Interviewer: The target is a tetratricopeptide repeat-containing protein from Hyphomicrobiales: MEGLEGDAPERGAQLVDKAVSLNPAFPMWSARIFTYAYFMAGRYEDALRMLDRLAPENYGRKHWVMRSGALAALGRTEEANVSVTDALRRFPNLTVEGFVNIPGFNEAERQRLIETMRLAAFPDCAKAEELAKIKKCASP

The starting design is an 82-residue minibinder: SPKDLTKEDAATLKSLVQQLLQAESELARGIREADEKAAEKAAARVNQLSPQIQQLMKRSPAVARFVKGNGNDPEVIFRRLQ

Co-folded model of the target and the binder:
């Protein structure tokens, strides 16, 4: 199907390129948004360069997911596995299903997250306590 | 800890962080939808708010510790100031 909104993430990443070019000293708060734009465009090296602007102790769940997923999508599997281990140390309840079902993702974004998180080997299900609070976690 | 902040600093930080979260939401939407005018407007708001937060952190070590201690994450910061 031609005319899908598949080029909107690429155009969004181009807007980020322009913003970075115009203000290379952009605020740290923008780095979160710029990382996301690059990631959703599949520009994983650019996403990783943006994440390098932040110390890992300042990473939230989205940062760890995008870092790990980008590494995996680039074929840097050992680095991705280490990144997932670090993410789970900070956020033990972080799972593919739990993360991609938070509000705010459109379907294309959700699918990219699912694919990259699984490549990185994030667990599919929440820990037992969270499973008891929701319907059964989907099996692979 | 929010207890380490004066009531005045906590209120100022909460207001600035709330505005930052709104601007970031607009920036993310503008980028996601490739809406250049919306993205540029929202980016300008972030650029205006960020120095105000930095100035507050500079003049108040307690604010700086609180912001950094919460990972520079405006959602976490806002929630903890509720």
């Amino acid at each position: 199907m031609e005319g899908l909104e598949g080029d909107a993430p690429e155009r969004g990443a181009q807007l980020v390129d322009k913003a970075v070019s115009l203000n290379p000293a952009f605020p740290m708060w923008s780095a979160r948004i710029f990382t996301y734009a690059y990631f959703m465009a599949g520009r994983y090296e650019d996403a990783l360069r943006m994440l390098d602007r932040l110390a890992p102790e300042n990473y939230g769940r989205k940062h760890w997911v995008m870092r790990s997923g980008a590494l995996a999508a680039l074929g840097r599997t050992e680095e991705a596995n280490v990144s997932v281990t670090d993410a789970l140390r900070r956020f033990p309840n972080l799972t593919v299903e739990g993360f991609v079902n938070i509000p705010g993702f459109n379907e294309a974004e959700r699918q990219r997250l699912i694919e990259t998180m699984r490549l990185a080997a994030f667990p599919d299900c929440a820990k037992a306590e969270e499973l008891a609070k929701i319907k059964k976690c989907a099996s692979p | 800890s929010p207890k380490d902040l004066t009531k005045e600093d906590a209120a100022t930080l909460k207001s600035l962080v709330q505005q930052l979260l709104q601007a970031e939401s607009e920036l993310a939407r503008g980028i996601r939808e490739a809406d250049e005018k919306a993205a540029e407007k929202a980016a300008a708001r972030v650029n205006q708010l960020s120095p105000q937060i930095q100035q507050l952190m500079k003049r108040s070590p307690a604010v700086a510790r609180f912001v950094k201690g919460n990972g520079n994450d405006p959602e976490v910061i806002f929630r903890r100031l509720q």

Where do they meet?

Designer: Mainly through its first two helices, the binder covers a hydrophobic target patch including Leu15, Val16, Trp29, Ile33 and Phe34, bordered by charged Lys18, Arg32 and Glu109. All structures and outcomes here are computed, not measured, with each verdict resting on a modelled interface score.

Interviewer: The starting design is our baseline. What does E36D/A39Q do?

Designer: In helix 2, binder Glu36 touches target Leu15 and pairs with Lys18, while binder Ala39 grazes that leucine. Predicted affinity is far lower. No reliable pose emerges, so contacts cannot explain why.

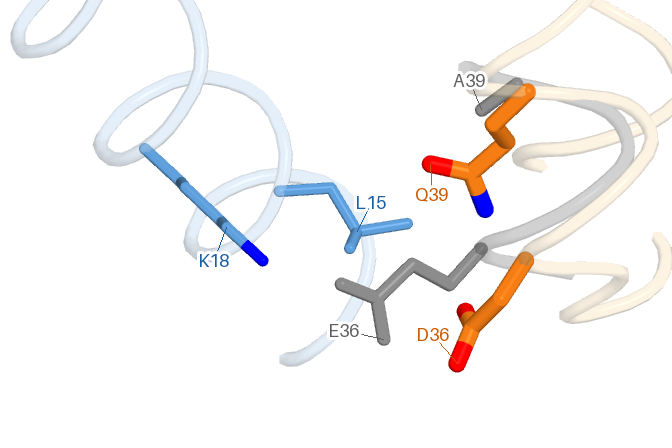
E36D/A39Q on the earlier pose, with old side chains gray, new ones orange, and target Leu15 and Lys18 blue. The close-ups each come from a single predicted structure, whose polar contacts are dashed; some don't hold up in repeat predictions, and the text doesn't count them.

Interviewer: And R32Q, in helix 1?

Designer: Binder Arg32 hydrogen-bonds to target Gly104's backbone and forms a salt bridge with Glu109. The edit is predicted to impair binding. Glutamine still hydrogen-bonds to Glu109, but probably cannot replace arginine's charge and reach.

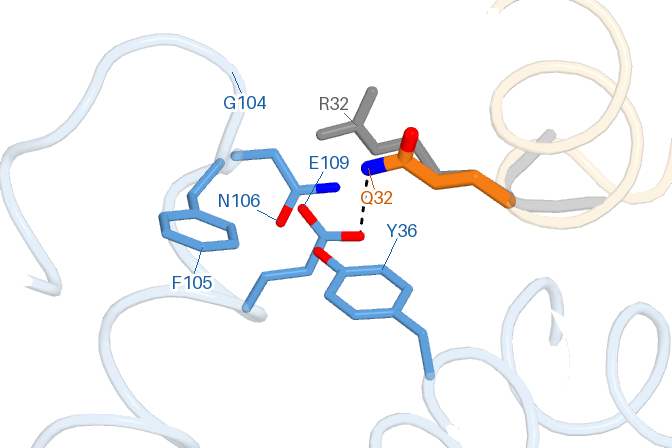
R32Q beside target Gly104 and Glu109.

Interviewer: What about P74R, in helix 4?

Designer: Binder Pro74 rests against target Trp29 and Arg32. The variant is inferior by the score. Arginine contacts Trp29 and bonds to its backbone, but binder Asn72 loses target Met28. A long, positive side chain may sit poorly near target Arg32.

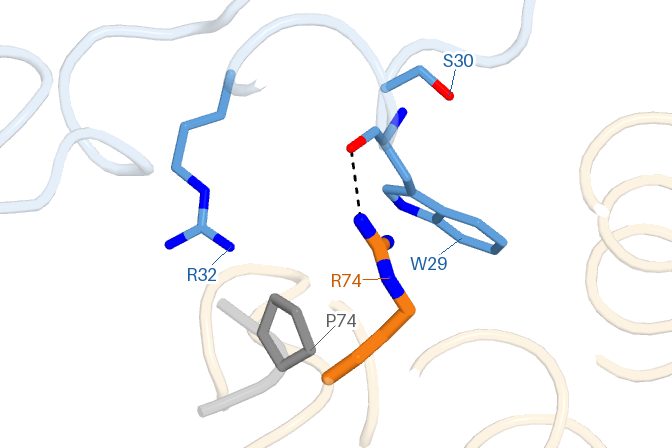
P74R beside target Trp29 and Arg32.

Interviewer: How does L27V/A34E/V46N fare?

Designer: Binder Leu27 meets target Ile33, the loop's Ala34 bonds through its backbone to target Arg11, and binder Val46 skims target Pro27, Trp29 and Ser30. The predicted effect is strongly negative. There is no dependable pose, and no single edit can be blamed.

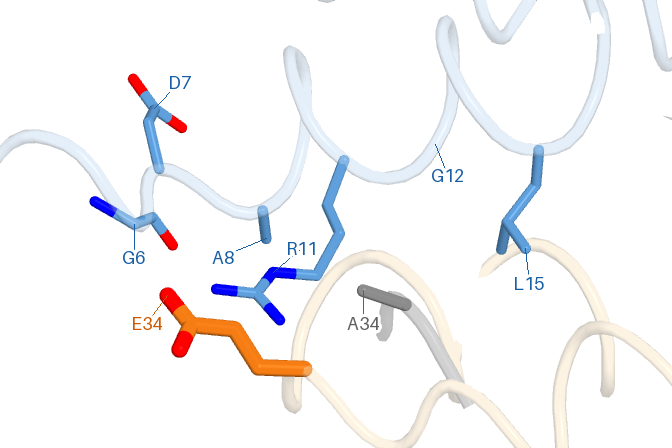
A34E near target Asp7, Ala8 and Arg11.

Interviewer: And V46M, at that lightly engaged helix 2 valine?

Designer: Predicted affinity is lower. Methionine reaches target Phe26 and Ser30, while binder Ser50 loses its hydrogen bond to target Trp29. The added bulk may disturb the local fit.

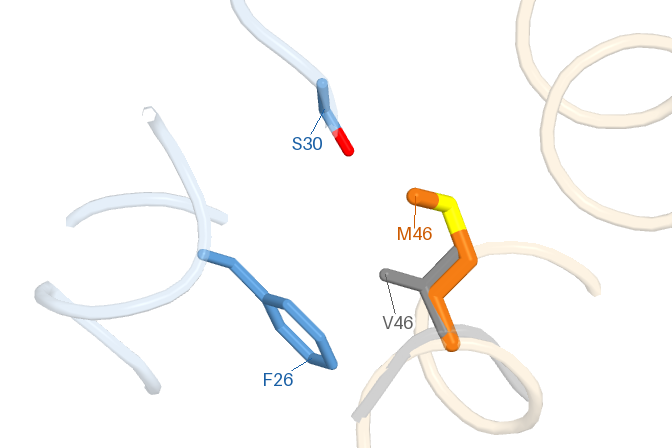
V46M near target Phe26 and Ser30, with the old binder on the new pose.

Interviewer: What happens with P74S, replacing the proline against target Trp29 and Arg32?

Designer: It is far superior by the score and becomes the baseline. Serine keeps the Trp29 contact, binder Glu24 gains target Ile33, and binder Asn47 hydrogen-bonds to target Asn23, although binder Ser50 loses its bond to the tryptophan. Both hydrogen-bond changes also accompany P74R, so a small side chain without proline's rigidity is the likelier explanation.

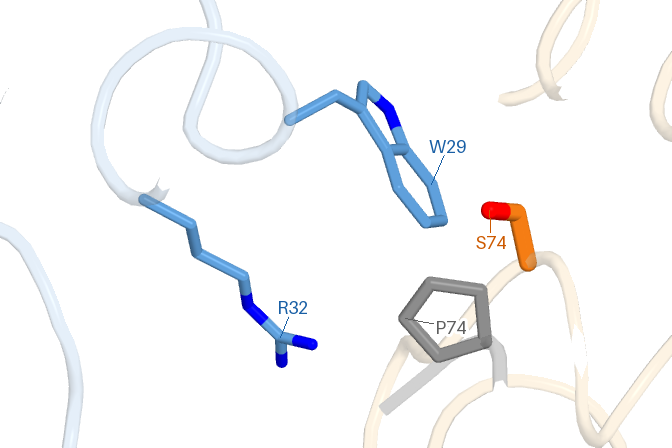
P74S beside target Trp29 and Arg32.

Interviewer: What about L20I/E40L/I53K?

Designer: Binder Leu20 and Ile53 lie against target Trp29, and binder Glu40 pairs with target Lys18. The combination is predicted to impair binding greatly. Leucine at 40 finds target Ala19, but the salt bridge and both tryptophan contacts disappear. Any of these losses could contribute.

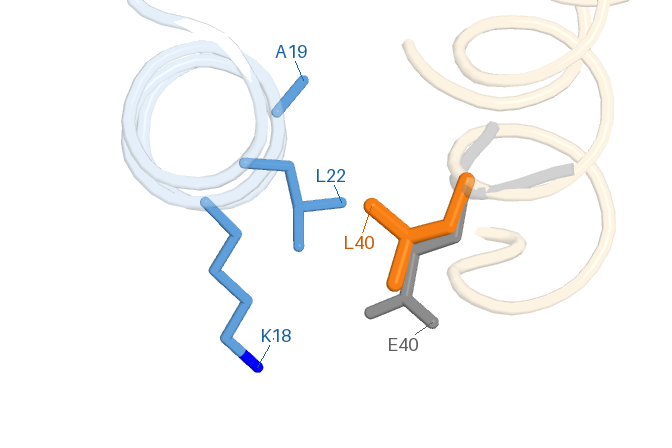
E40L near target Lys18, Ala19 and Leu22.

Interviewer: And N70S, in helix 3?

Designer: Binder Asn70 has no stable contact with the target. The predicted effect is negative. Serine brushes target Asn58, and binder Ser50 regains its bond to target Trp29, neither of which explains the decline.

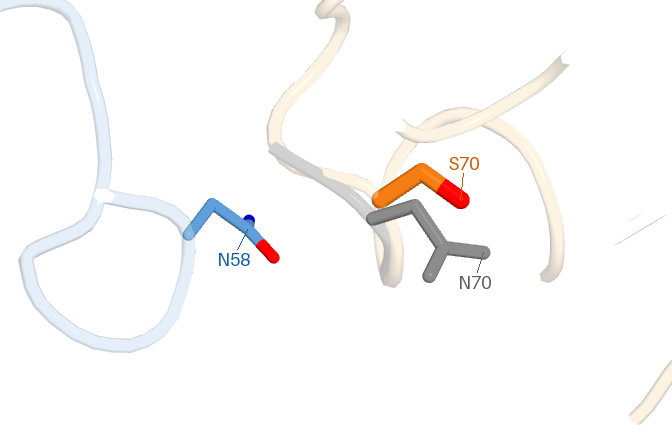
N70S near target Asn58, with the old binder on the new pose.

Interviewer: What does I53E do?

Designer: It replaces the helix 2 isoleucine against target Trp29. Predicted affinity is much lower. Glutamate makes no lasting contact, and the binder's loop loses Gly71's backbone bond to target Arg32 and Asn72's contact with target Met28. As lysine also disengages here, the tryptophan probably needs a nonpolar neighbour.

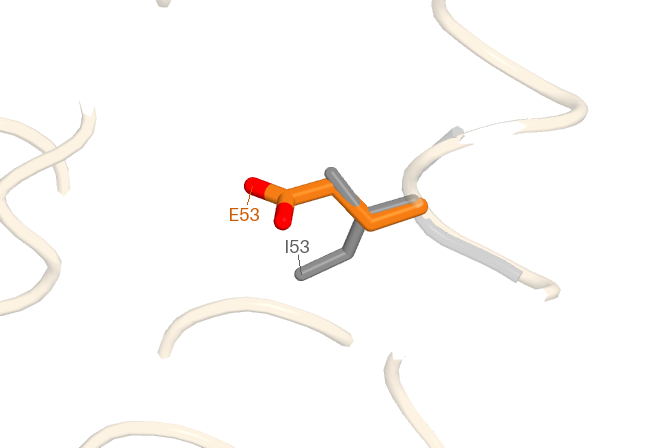
I53E, with the old binder on the new pose and no target residue close enough to draw.

Interviewer: How about L27Y/G71S/N72A?

Designer: Binder Leu27 touches target Ile33, Gly71 makes that backbone bond, and binder Asn72 meets target Met28 and Trp29. This trial is far inferior by the score. Tyrosine keeps Ile33 and alanine keeps Met28, but the pose shifts, the backbone bond goes, and binder Ile31 leaves target Phe34. Tyrosine's bulk or the altered loop could be responsible.

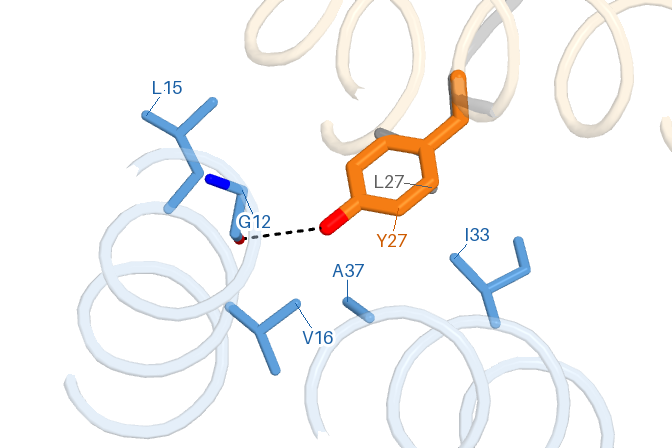
L27Y near target Ile33 and Ala37, with the old binder on the new pose.

Interviewer: And E24D/L27M/E36A?

Designer: Binder Glu24 and Leu27 share target Ile33, while binder Glu36 engages target Leu15 and Lys18. The predicted effect is sharply negative. Aspartate adds a hydrogen bond to target Ser30, methionine moves to Phe34, and alanine retains only Leu15. The missing salt bridge is one plausible cause, though binder Gly71's backbone bond also goes.

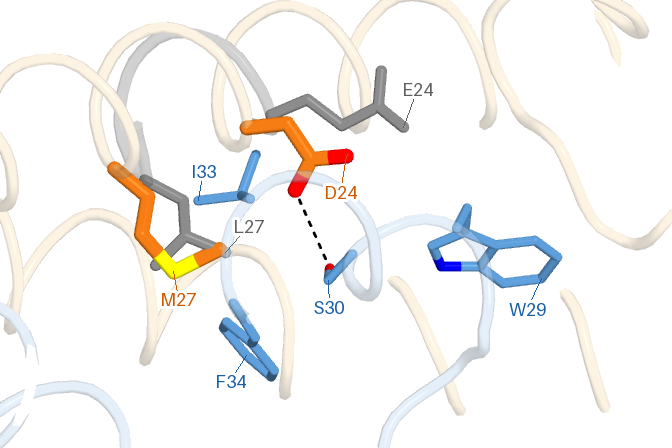
E24D/L27M beside target Ser30, Ile33 and Phe34.

Interviewer: What comes of K68R/N70S/D73N?

Designer: Binder Lys68 and Asn70 lack steady contacts, while the loop's Asp73 forms a salt bridge with target Arg32. The set is predicted to improve binding and becomes the baseline. Positions 68 and 70 stay unengaged, and the new asparagine only grazes target Trp29 and Arg32, so contacts don't explain the gain. N70S alone is unfavorable, which suggests the other edits or the combination matter.

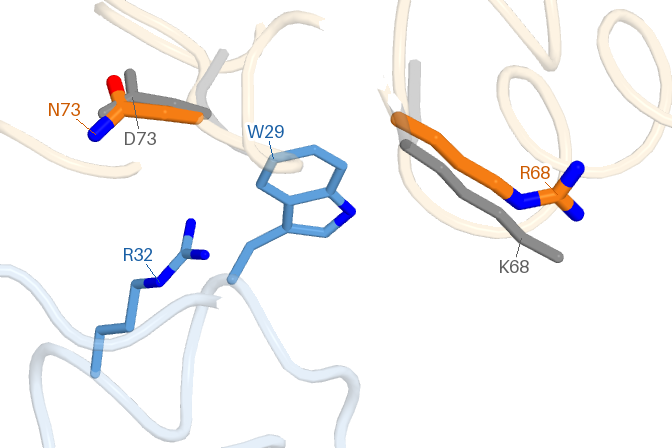
K68R/D73N with target Trp29 and Arg32.

Interviewer: What about N72Y?

Designer: Binder Asn72 now touches target Met28 and bonds through its backbone to target Arg32. Predicted affinity is essentially unchanged, so the baseline stays. Tyrosine lies against target Met28 and Trp29, with the added packing perhaps offsetting the lost bond.

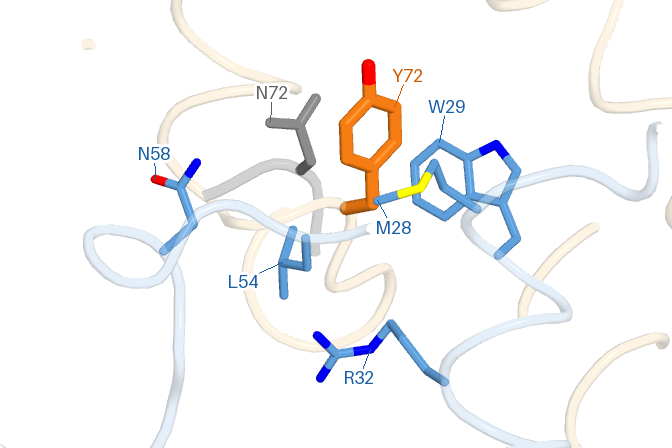
N72Y beside target Met28, Trp29 and Arg32.

Interviewer: And N73Y, next door?

Designer: Binder Asn73 only skims target Trp29 and Arg32. The predicted effect is about neutral, and the edit is not kept. Tyrosine contacts target Arg32 and hydrogen-bonds to target His63 and the backbones of Asn58 and Gly60. Those bonds may merely replace ones with water.

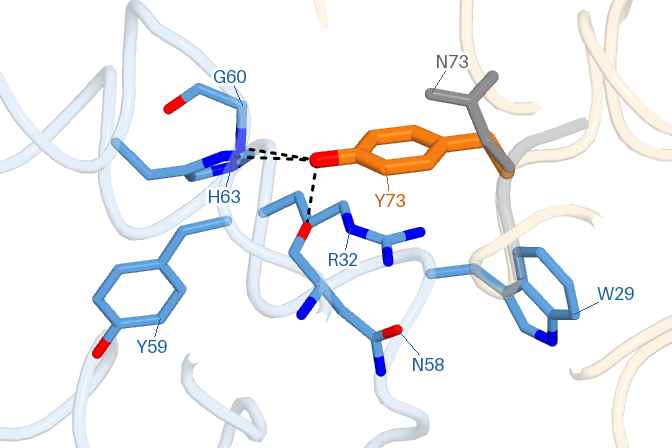
N73Y among target Arg32, Asn58, Gly60 and His63.

Interviewer: How does I31L/Q54S do?

Designer: Binder Ile31, in helix 1, meets target Gly12, Val16 and Phe34, while binder Gln54 has no steady partner. Predicted affinity is higher, making this the baseline. Leucine nestles among target Leu15, Val16, Phe34 and Ala37, and serine stays unengaged. Leucine's shape probably suits this hydrophobic patch, though neither edit is tested alone.

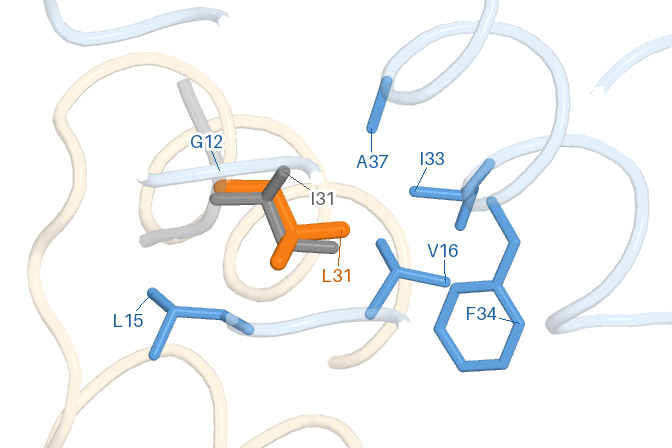
I31L among target Leu15, Val16, Phe34 and Ala37.

Interviewer: And L31E/G71E/N73E?

Designer: Binder Leu31 occupies that patch, while the loop's Gly71 and Asn73 brush target Asn58 and Trp29, respectively. The variant is far inferior by the score. The loop glutamates pair with target Arg61 and Lys62, but the pose shifts. Binder Glu31 is unengaged, binder Leu27 leaves target Ile33, and binder Arg32 loses both partners. New salt bridges apparently cannot repay those losses.

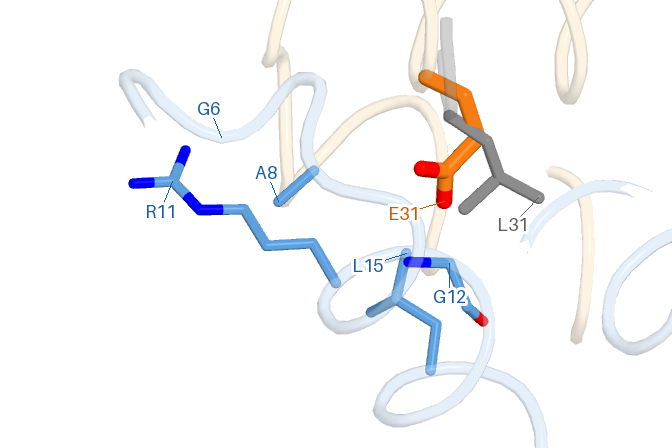
L31E near target Arg11, Gly12 and Leu15, with the old binder on the new pose.

Interviewer: Which design is best overall?

Designer: The one carrying I31L/Q54S/K68R/N70S/D73N/P74S, with a confidently modelled interface and far higher predicted affinity than the start: SPKDLTKEDAATLKSLVQQLLQAESELARGLREADEKAAEKAAARVNQLSPQISQLMKRSPAVARFVRGSGNNSEVIFRRLQ

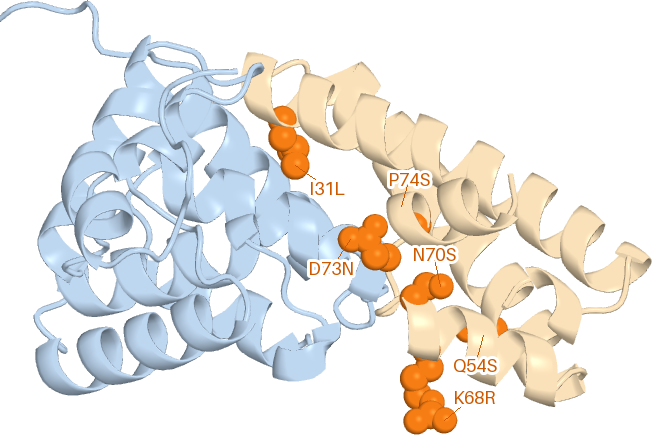
The final complex, with the target pale blue, the binder pale orange and changed side chains as orange spheres.

Interviewer: So what does this target want from a binder?

Designer: The predictions favor nonpolar side chains at the centre: binder Leu27 and Leu31 on the patch around target Ile33 and Phe34, and binder Leu20, Ile53 and Ile77 around target Trp29. Beside that tryptophan, they prefer a small serine at binder position 74 to proline or arginine. At the rim, they favor complementary charges, with binder Arg32 facing target Glu109 and, judging only from combined edits, binder Glu36 and Glu40 facing target Lys18.

They disfavor charge at binder position 53 and probably 31, as well as methionine at 46. Extra loop contacts from tyrosine at 72 or 73 bring no predicted gain.